# Side-chain changes in a minibinder against the Nup98 peptidase S59 domain

The target, the peptidase S59 domain of rat nuclear pore complex protein Nup98-Nup96: KVGYYTIPSMDDLAKITNEKGECIVSDFTIGRKGYGSIYFEGDVNLTNLNLDDIVHIRRKEVIVYVDDNQKPPVGEGLNRKAEVTLDGVWPTDKTSRCLIKSPDRLADINYEGRLEAVSRKQGAQFKEYRPETGSWVFKVSHF

The starting 65-residue minibinder: QPLPPLNSFSFFNPGFDWAAALRAATGEDVDDLDEFEIFERLWDAIAQGHREAYERFREYLRRAD

This is the structural model for those sequences.
């Protein structure tokens, strides 16, 4: 898919895949340029996974496994603990209809605290907000 | 009846009309709410089992790419 990347790259993943078609990767990242990324610490079994079907990274949104019927048990595939970064996350000033990107203005409205509350409401652990890139970082135990 | 869990971590994504979903589920006037207020009320409605709010969001997720 356009703008999506992996670390290790898809070419490198092909080199890691053994004769039986098994692909186990340490510290796997899948991301979308300008939108965000998902980091999976430790060994991740990518065998027979269709990443294009499973992972969707959009503005202020991440979806891993669209169809519940295709979601594996917790701990398998990509349904496991992960750290999510979503970029370009800034509030809109209702009067000017422009994004509020100034760190001082973001602090005045406690935007980081409001993102923490949103993270918690969706069952995630808030980690960080970087106002310069609008980067909202949170950890999940599974998807 | 409990609603199945959602497979999304989302905050007011522009591809989903959060305001329209909240209005349909609750009948509330949403025109002056900010994005956090809309998110919180819609998520509370889903958590309370408002099936229409859940189904609107669920259908949107199925169309995601």
């Amino acid at each position: 898919k356009v703008g999506y990347y992996t670390i290790p790259s898809m070419d490198d993943l092909a080199k890691i895949t053994n004769e039986k078609g098994e692909c186990i990767v340490s510290d796997f990242t899948i991301g979308r340029k300008g939108y965000g990324s998902i980091y999976f610490e430790g060994d991740v079994n990518l065998t027979n996974l269709n990443l294009d079907d499973i992972v969707h990274i959009r503005r202020k949104e991440v979806i891993v496994y669209v169809d519940d019927n295709q979601k594996p048990p917790v701990g398998e595939g990509l349904n496991r603990k992960a750290e999510v970064t979503l970029d370009g996350v800034w509030p809109t000033d209702k009067t000017s209809r422009c994004l509020i990107k100034s760190p001082d203005r973001l602090a005045d409205i406690n935007y980081e605290g409001r993102l923490e509350a949103v993270s918690r409401k969706q069952g995630a652990q808030f980690k960080e907000y970087r106002p310069e890139t609008g980067s909202w970082v949170f950890k999940v135990s599974h998807f | 009846q409990p609603l199945p869990p959602l497979n999304s971590f989302s905050f007011f994504n522009p591809g989903f009309d959060w305001a329209a979903a909240l209005r349909a589920a609750t009948g509330e006037d949403v025109d002056d709410l900010d994005e956090f207020e809309i998110f919180e009320r819609l998520w509370d409605a889903i958590a309370q089992g408002h099936r229409e709010a859940y189904e609107r969001f669920r259908e949107y997720l199925r169309r995601a790419d």

The site combined a target strand around Val62 with a target helix bearing Val118, Lys121 and Gln122. The binder paired a short strand with the first and laid its second helix against the other. Every structure and binding effect described here was computed, not measured.

Each design was compared with its parent, the best design up to that point, and changes were carried forward only where I say so.

## Threonine in place of Val30

The binder's Val30 sat in a loop with no lasting target contact. Compared with the parent, threonine there produced equivalent predicted binding. It did not engage the target either, which probably explains the result.

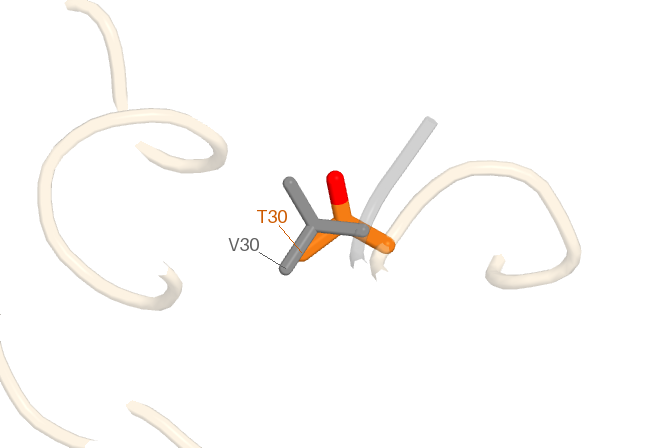
Threonine in place of Val30, old side chain gray and new orange, with no target residue (blue in other close-ups) near enough to draw. Here and below, any dashes link polar atoms that lie close in one sampled model; some don't hold up in repeat predictions, and the text doesn't count them.

## Arginine in place of Phe9

Phe9, on the binder's strand, paired backbones with target Val62 and nestled among that residue, Gln122, Ala124, Phe138, Val140 and Phe143. The arginine variant's predicted grip was looser than before. No reliable bound arrangement emerged, but a charge presumably suited this largely greasy pocket poorly.

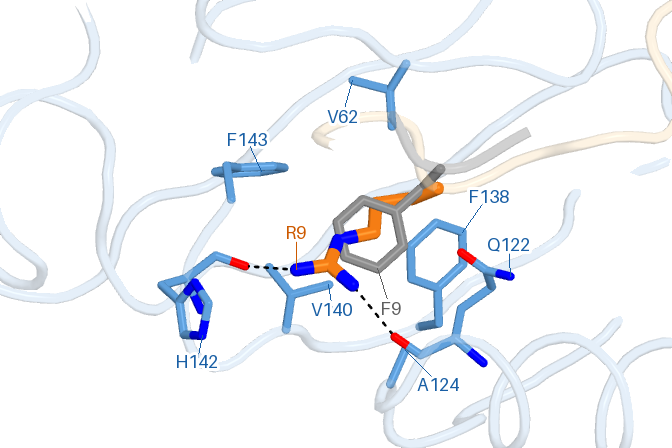
Arginine in place of Phe9, with target residues including Val62, Phe138 and Val140.

## Glutamine in place of Phe11

Just past the strand, binder Phe11 touched target Val118 and Trp136 and shared a backbone hydrogen bond with Lys60. If I had to sum up the prediction for glutamine in a word, it would be worse. The complex could not be modelled with confidence; I suspect a polar amide was a poor substitute for the ring's hydrophobic contact.

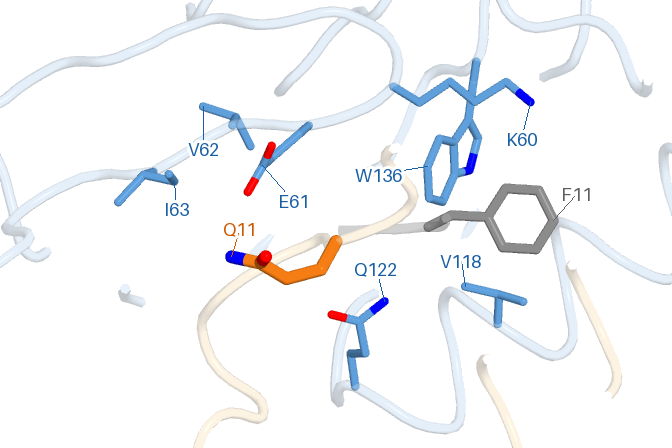
Glutamine in place of Phe11, with target residues including Lys60, Val118 and Trp136.

## Phenylalanine in place of Glu40

Glu40, on the binder's second helix, only grazed target Lys121. Given phenylalanine, the binder was expected to bind better, and this became the parent. The ring lay against target Ala117, Val118 and Lys121, likely extending the hydrophobic cover that binder Phe36 and Phe39 already gave that helix.

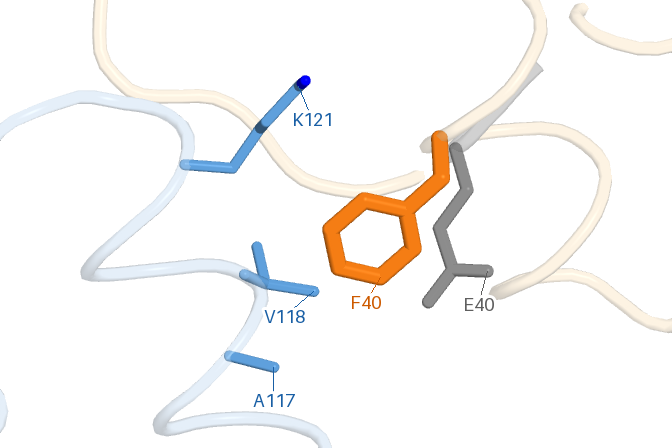
Phenylalanine in place of Glu40, with target Ala117, Val118 and Lys121.

## Serine in place of Asp65

The parent's last residue, Asp65, formed a salt bridge with target Arg58. Serine produced what was probably looser predicted binding. It rested on target Val66 instead, and that neutral contact may not have repaid the lost charge pair.

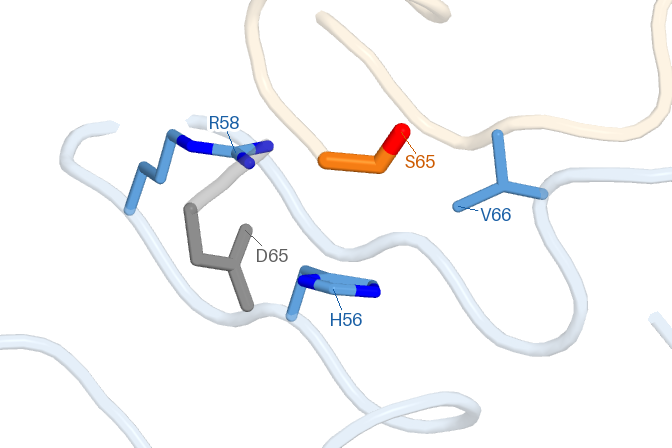
Serine in place of Asp65, the old binder overlaid on the new pose, with target His56, Arg58 and Val66.

## Tryptophan in place of Asn7

Binder loop residue Asn7 hydrogen-bonded to target Lys71 and the backbone of Tyr65. The tryptophan variant's modelled grip was probably looser. Tryptophan touched target Val66 and bonded to its backbone, while binder Phe9 lost its packing against Val62 and Ala124, so the bulk may have disturbed the neighboring strand.

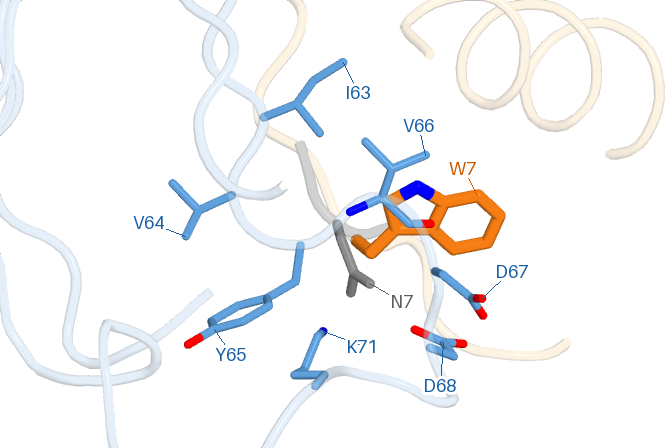
Tryptophan in place of Asn7, with target residues including Tyr65, Val66 and Lys71.

## Glutamine in place of Ser10

Ser10, on the binder's strand, hydrogen-bonded to target Glu61 and, through its backbone, to Gln122. In a word, the prediction for glutamine was worse. It took over Phe9's backbone pairing with target Val62 and much of its pocket, while Phe9 met target Ile63. The strand apparently slipped by one residue, putting a polar group in hydrophobic surroundings.

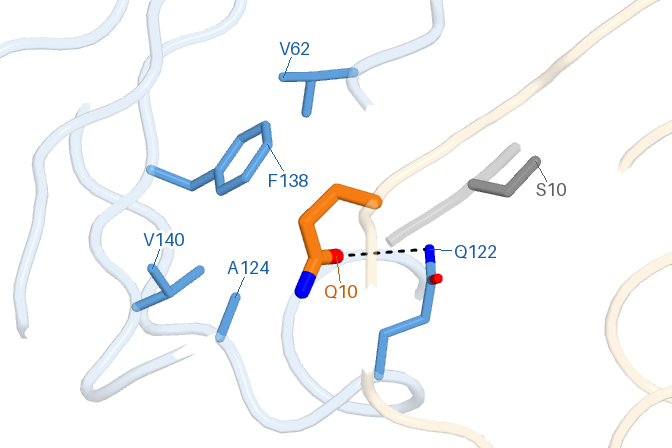
Glutamine in place of Ser10, the old binder overlaid on the new pose, with target residues including Val62, Gln122 and Phe138.

## Isoleucine in place of Phe9

Binder Phe9 filled the pocket beside target Val62 and reached Val140 and Phe143. Given isoleucine, the binder was expected to bind about as before. Isoleucine kept the backbone pairing and contacted target Val62, Gln122, Trp136 and Phe138. Together with the arginine result, this suggested that hydrophobicity mattered more here than a ring.

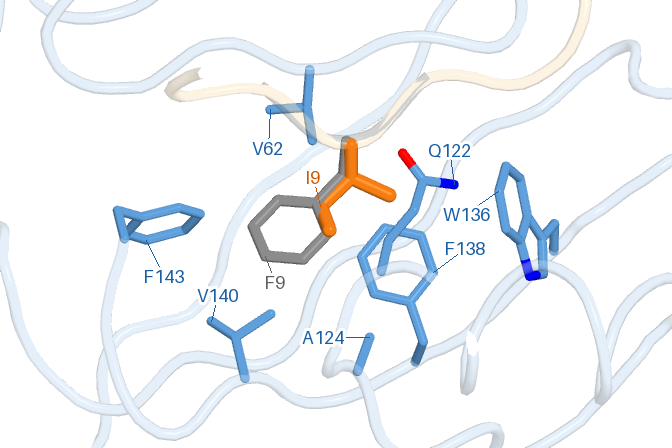
Isoleucine in place of Phe9, with target residues including Val62, Trp136 and Phe138.

## Glutamate in place of Asn13

Binder loop residue Asn13 hydrogen-bonded to the backbone of target Arg59 and leaned on Glu61. Against the parent, glutamate produced far looser predicted binding. There was no dependable model to inspect, though repulsion from target Glu61 was a plausible cause.

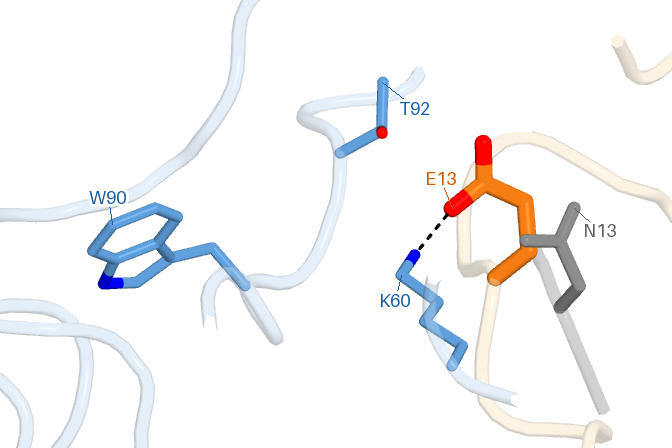
Glutamate in place of Asn13, the old binder overlaid on the new pose, with target Lys60, Trp90 and Thr92.

## Histidine in place of Asn7

The parent's Asn7 still bonded to target Lys71 and the Tyr65 backbone. The histidine variant's computed grip was about as tight as before. Histidine touched and hydrogen-bonded to target Asp68 and Lys71, seemingly an even trade of polar contacts.

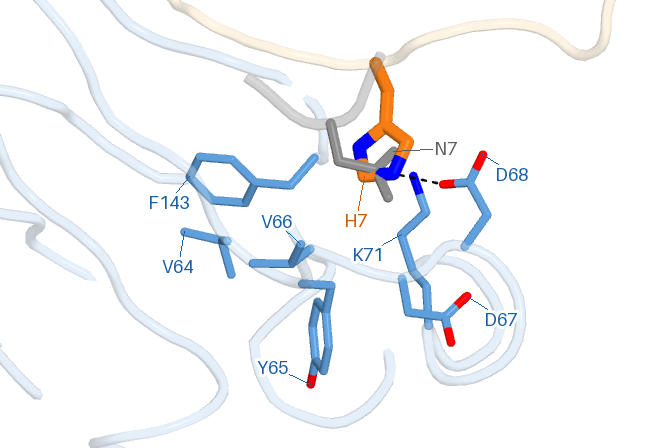
Histidine in place of Asn7, with target residues including Tyr65, Asp68 and Lys71.

## Histidine in place of Asn7, arginine in place of Tyr60

This design changed both Asn7, beside target Tyr65 and Lys71, and Tyr60, which hydrogen-bonded to target Glu61 from the binder's third helix. My word for the predicted effect would be neutral. The arginine formed a salt bridge with Glu61 but sat near target Arg58, so attraction and repulsion may have cancelled. The histidine now lay against target His142 and Phe143.

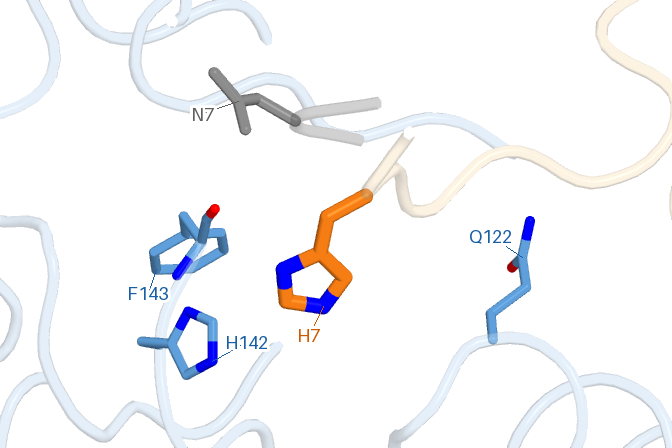
Histidine in place of Asn7, the old binder overlaid on the new pose, with target Gln122, His142 and Phe143.

## Methionine in place of Phe12, arginine in place of Ala24

Binder loop residue Phe12 only brushed target Lys60, and Ala24, on the first helix, had no persistent target contact. With both changes, the binder was expected to bind better, and both were carried forward. Methionine still just brushed Lys60, and arginine found no steady partner. Binder Asn7 gained hydrogen bonds to target Asp68 and the Val66 backbone, but the changed residues' own contacts did not explain the gain, and neither could be credited alone.

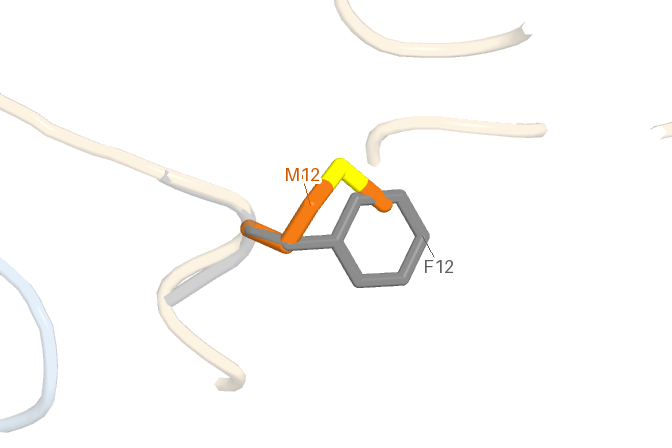
Methionine in place of Phe12, with no target residue near enough to draw.

## Leucine in place of Phe11

In this parent, Phe11 sat against target Leu115, Val118 and Trp136. Leucine produced far looser predicted binding. It kept the backbone bond to target Lys60 and touched Lys60, Val118 and Trp136, but no longer reached Leu115, and binder Ser10 lost its bond to Glu61. Since glutamine also did poorly, this spot seemed to need the ring's size and shape as well as its hydrophobicity.

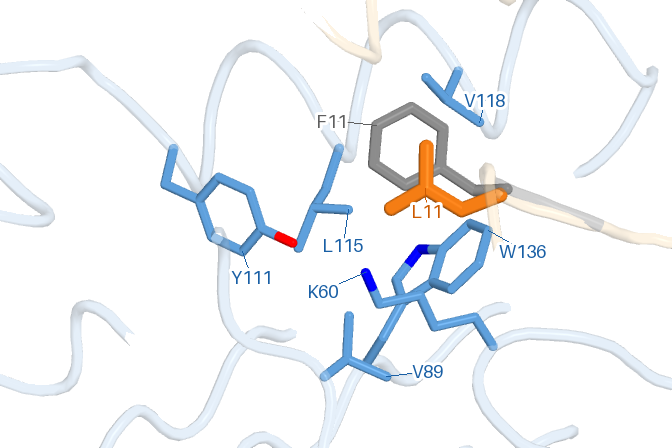
Leucine in place of Phe11, with target residues including Leu115, Val118 and Trp136.

## Asparagine in place of Tyr60, glutamate in place of Arg63

Binder Tyr60 bonded to target Glu61, while the backbone of Arg63, in the binder's tail, bonded to target Arg58. The double variant's predicted grip was far looser. Asparagine hydrogen-bonded to both target residues, glutamate hardly reached Arg58, and binder Asp65 lost a salt bridge with target Lys1. The tail may have been unsettled, though this design alone could not assign the blame.

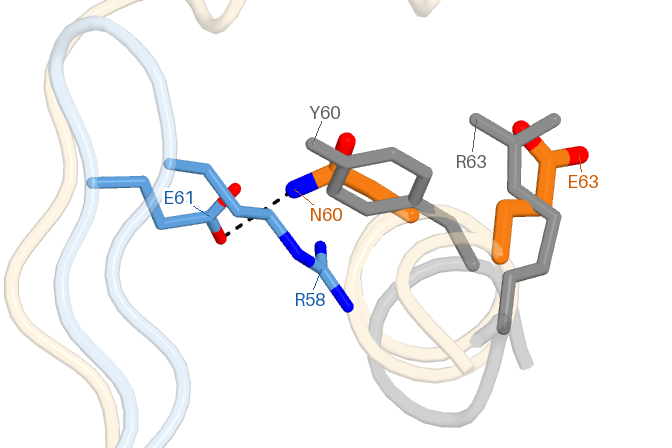
Asparagine in place of Tyr60 and glutamate in place of Arg63, with target Arg58 and Glu61.

## Isoleucine in place of Leu61

Leu61, on the binder's third helix, touched target Ile63 and bonded through its backbone to target Arg58. The prediction for isoleucine, in a word, was neutral. Both contacts survived, as seemed reasonable for a hydrophobic side chain of the same size.

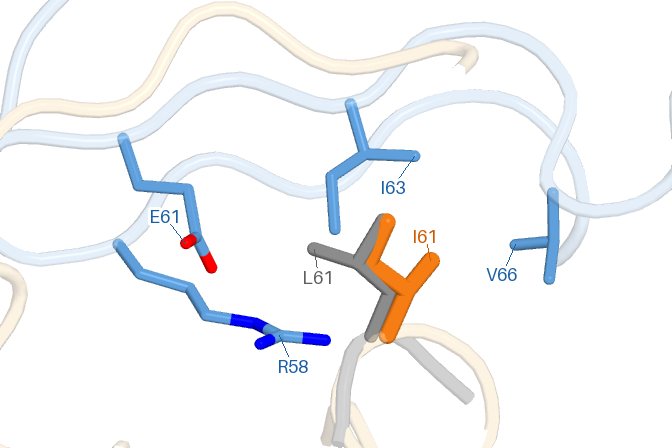
Isoleucine in place of Leu61, with target Arg58, Glu61, Ile63 and Val66.

## Asparagine in place of Tyr60

Here only binder Tyr60, the partner of target Glu61, was changed. Given asparagine, the binder was expected to bind much the same. The new residue merely skimmed target Arg58, so the Glu61 contact looked dispensable. That pointed to glutamate at 63, alone or in combination, as the source of the earlier large loss.

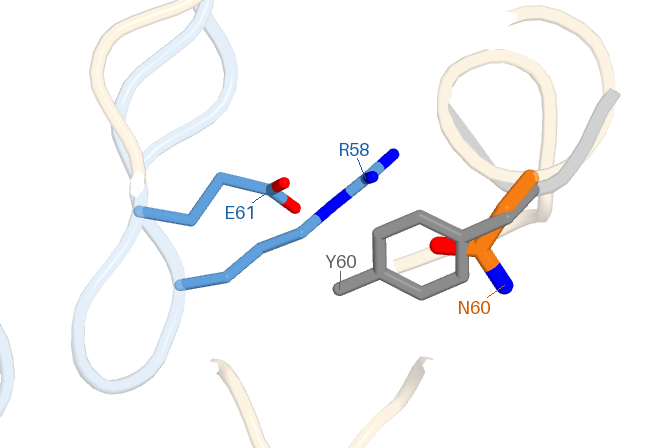
Asparagine in place of Tyr60, with target Arg58 and Glu61.

## Alanine in place of Asn13

Binder Asn13 still bonded to the backbone of target Arg59 and rested on Glu61. Compared with the parent, alanine produced tighter predicted binding, and it was kept. It gave up the hydrogen bond and retained the Glu61 contact, so the contacts alone did not explain the gain. Considering glutamate's result too, a small uncharged residue may simply have fitted this loop better.

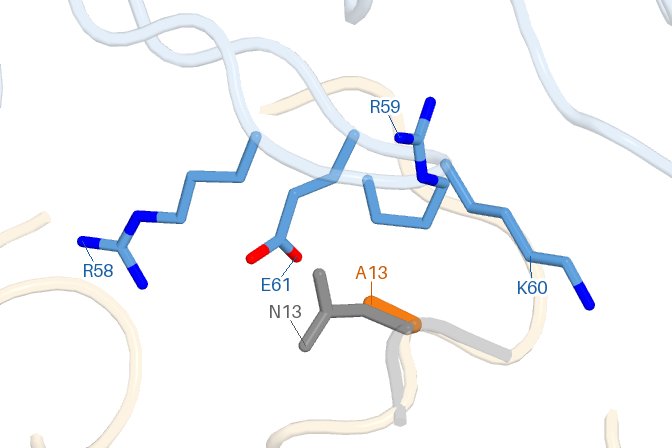
Alanine in place of Asn13, with target Arg58, Arg59, Lys60 and Glu61.

## The final design and what the target wants

The best design carried phenylalanine in place of Glu40, methionine in place of Phe12, arginine in place of Ala24 and alanine in place of Asn13. Its predicted binding was far better than the starting design's, with a confidently modelled interface.

Its sequence: QPLPPLNSFSFMAPGFDWAAALRRATGEDVDDLDEFEIFFRLWDAIAQGHREAYERFREYLRRAD

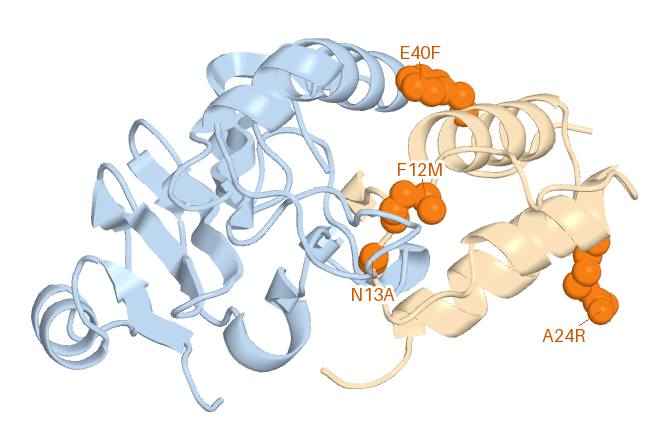
The final complex, target pale blue and binder pale orange, with side chains that differ from the start as orange spheres.

The predictions favored a binder strand paired with target Val62, with a hydrophobic residue at 9 (phenylalanine or isoleucine), serine at 10 and phenylalanine at 11, followed by alanine at 13. They also favored an aromatic face against the target's Val118 helix, where binder Phe40 joined Phe36, Phe39 and Trp43. Methionine at 12 and arginine at 24 helped as a pair, for unclear reasons. In the binder's tail, Arg63 and probably Asp65 were worth keeping near target Arg58, while positions 30, 60 and 61 tolerated the single changes tried, and 7 accepted histidine.

The predictions went against arginine at 9, glutamine at 10, glutamine or leucine at 11, a negative charge at 13 and, less certainly, tryptophan's bulk at 7.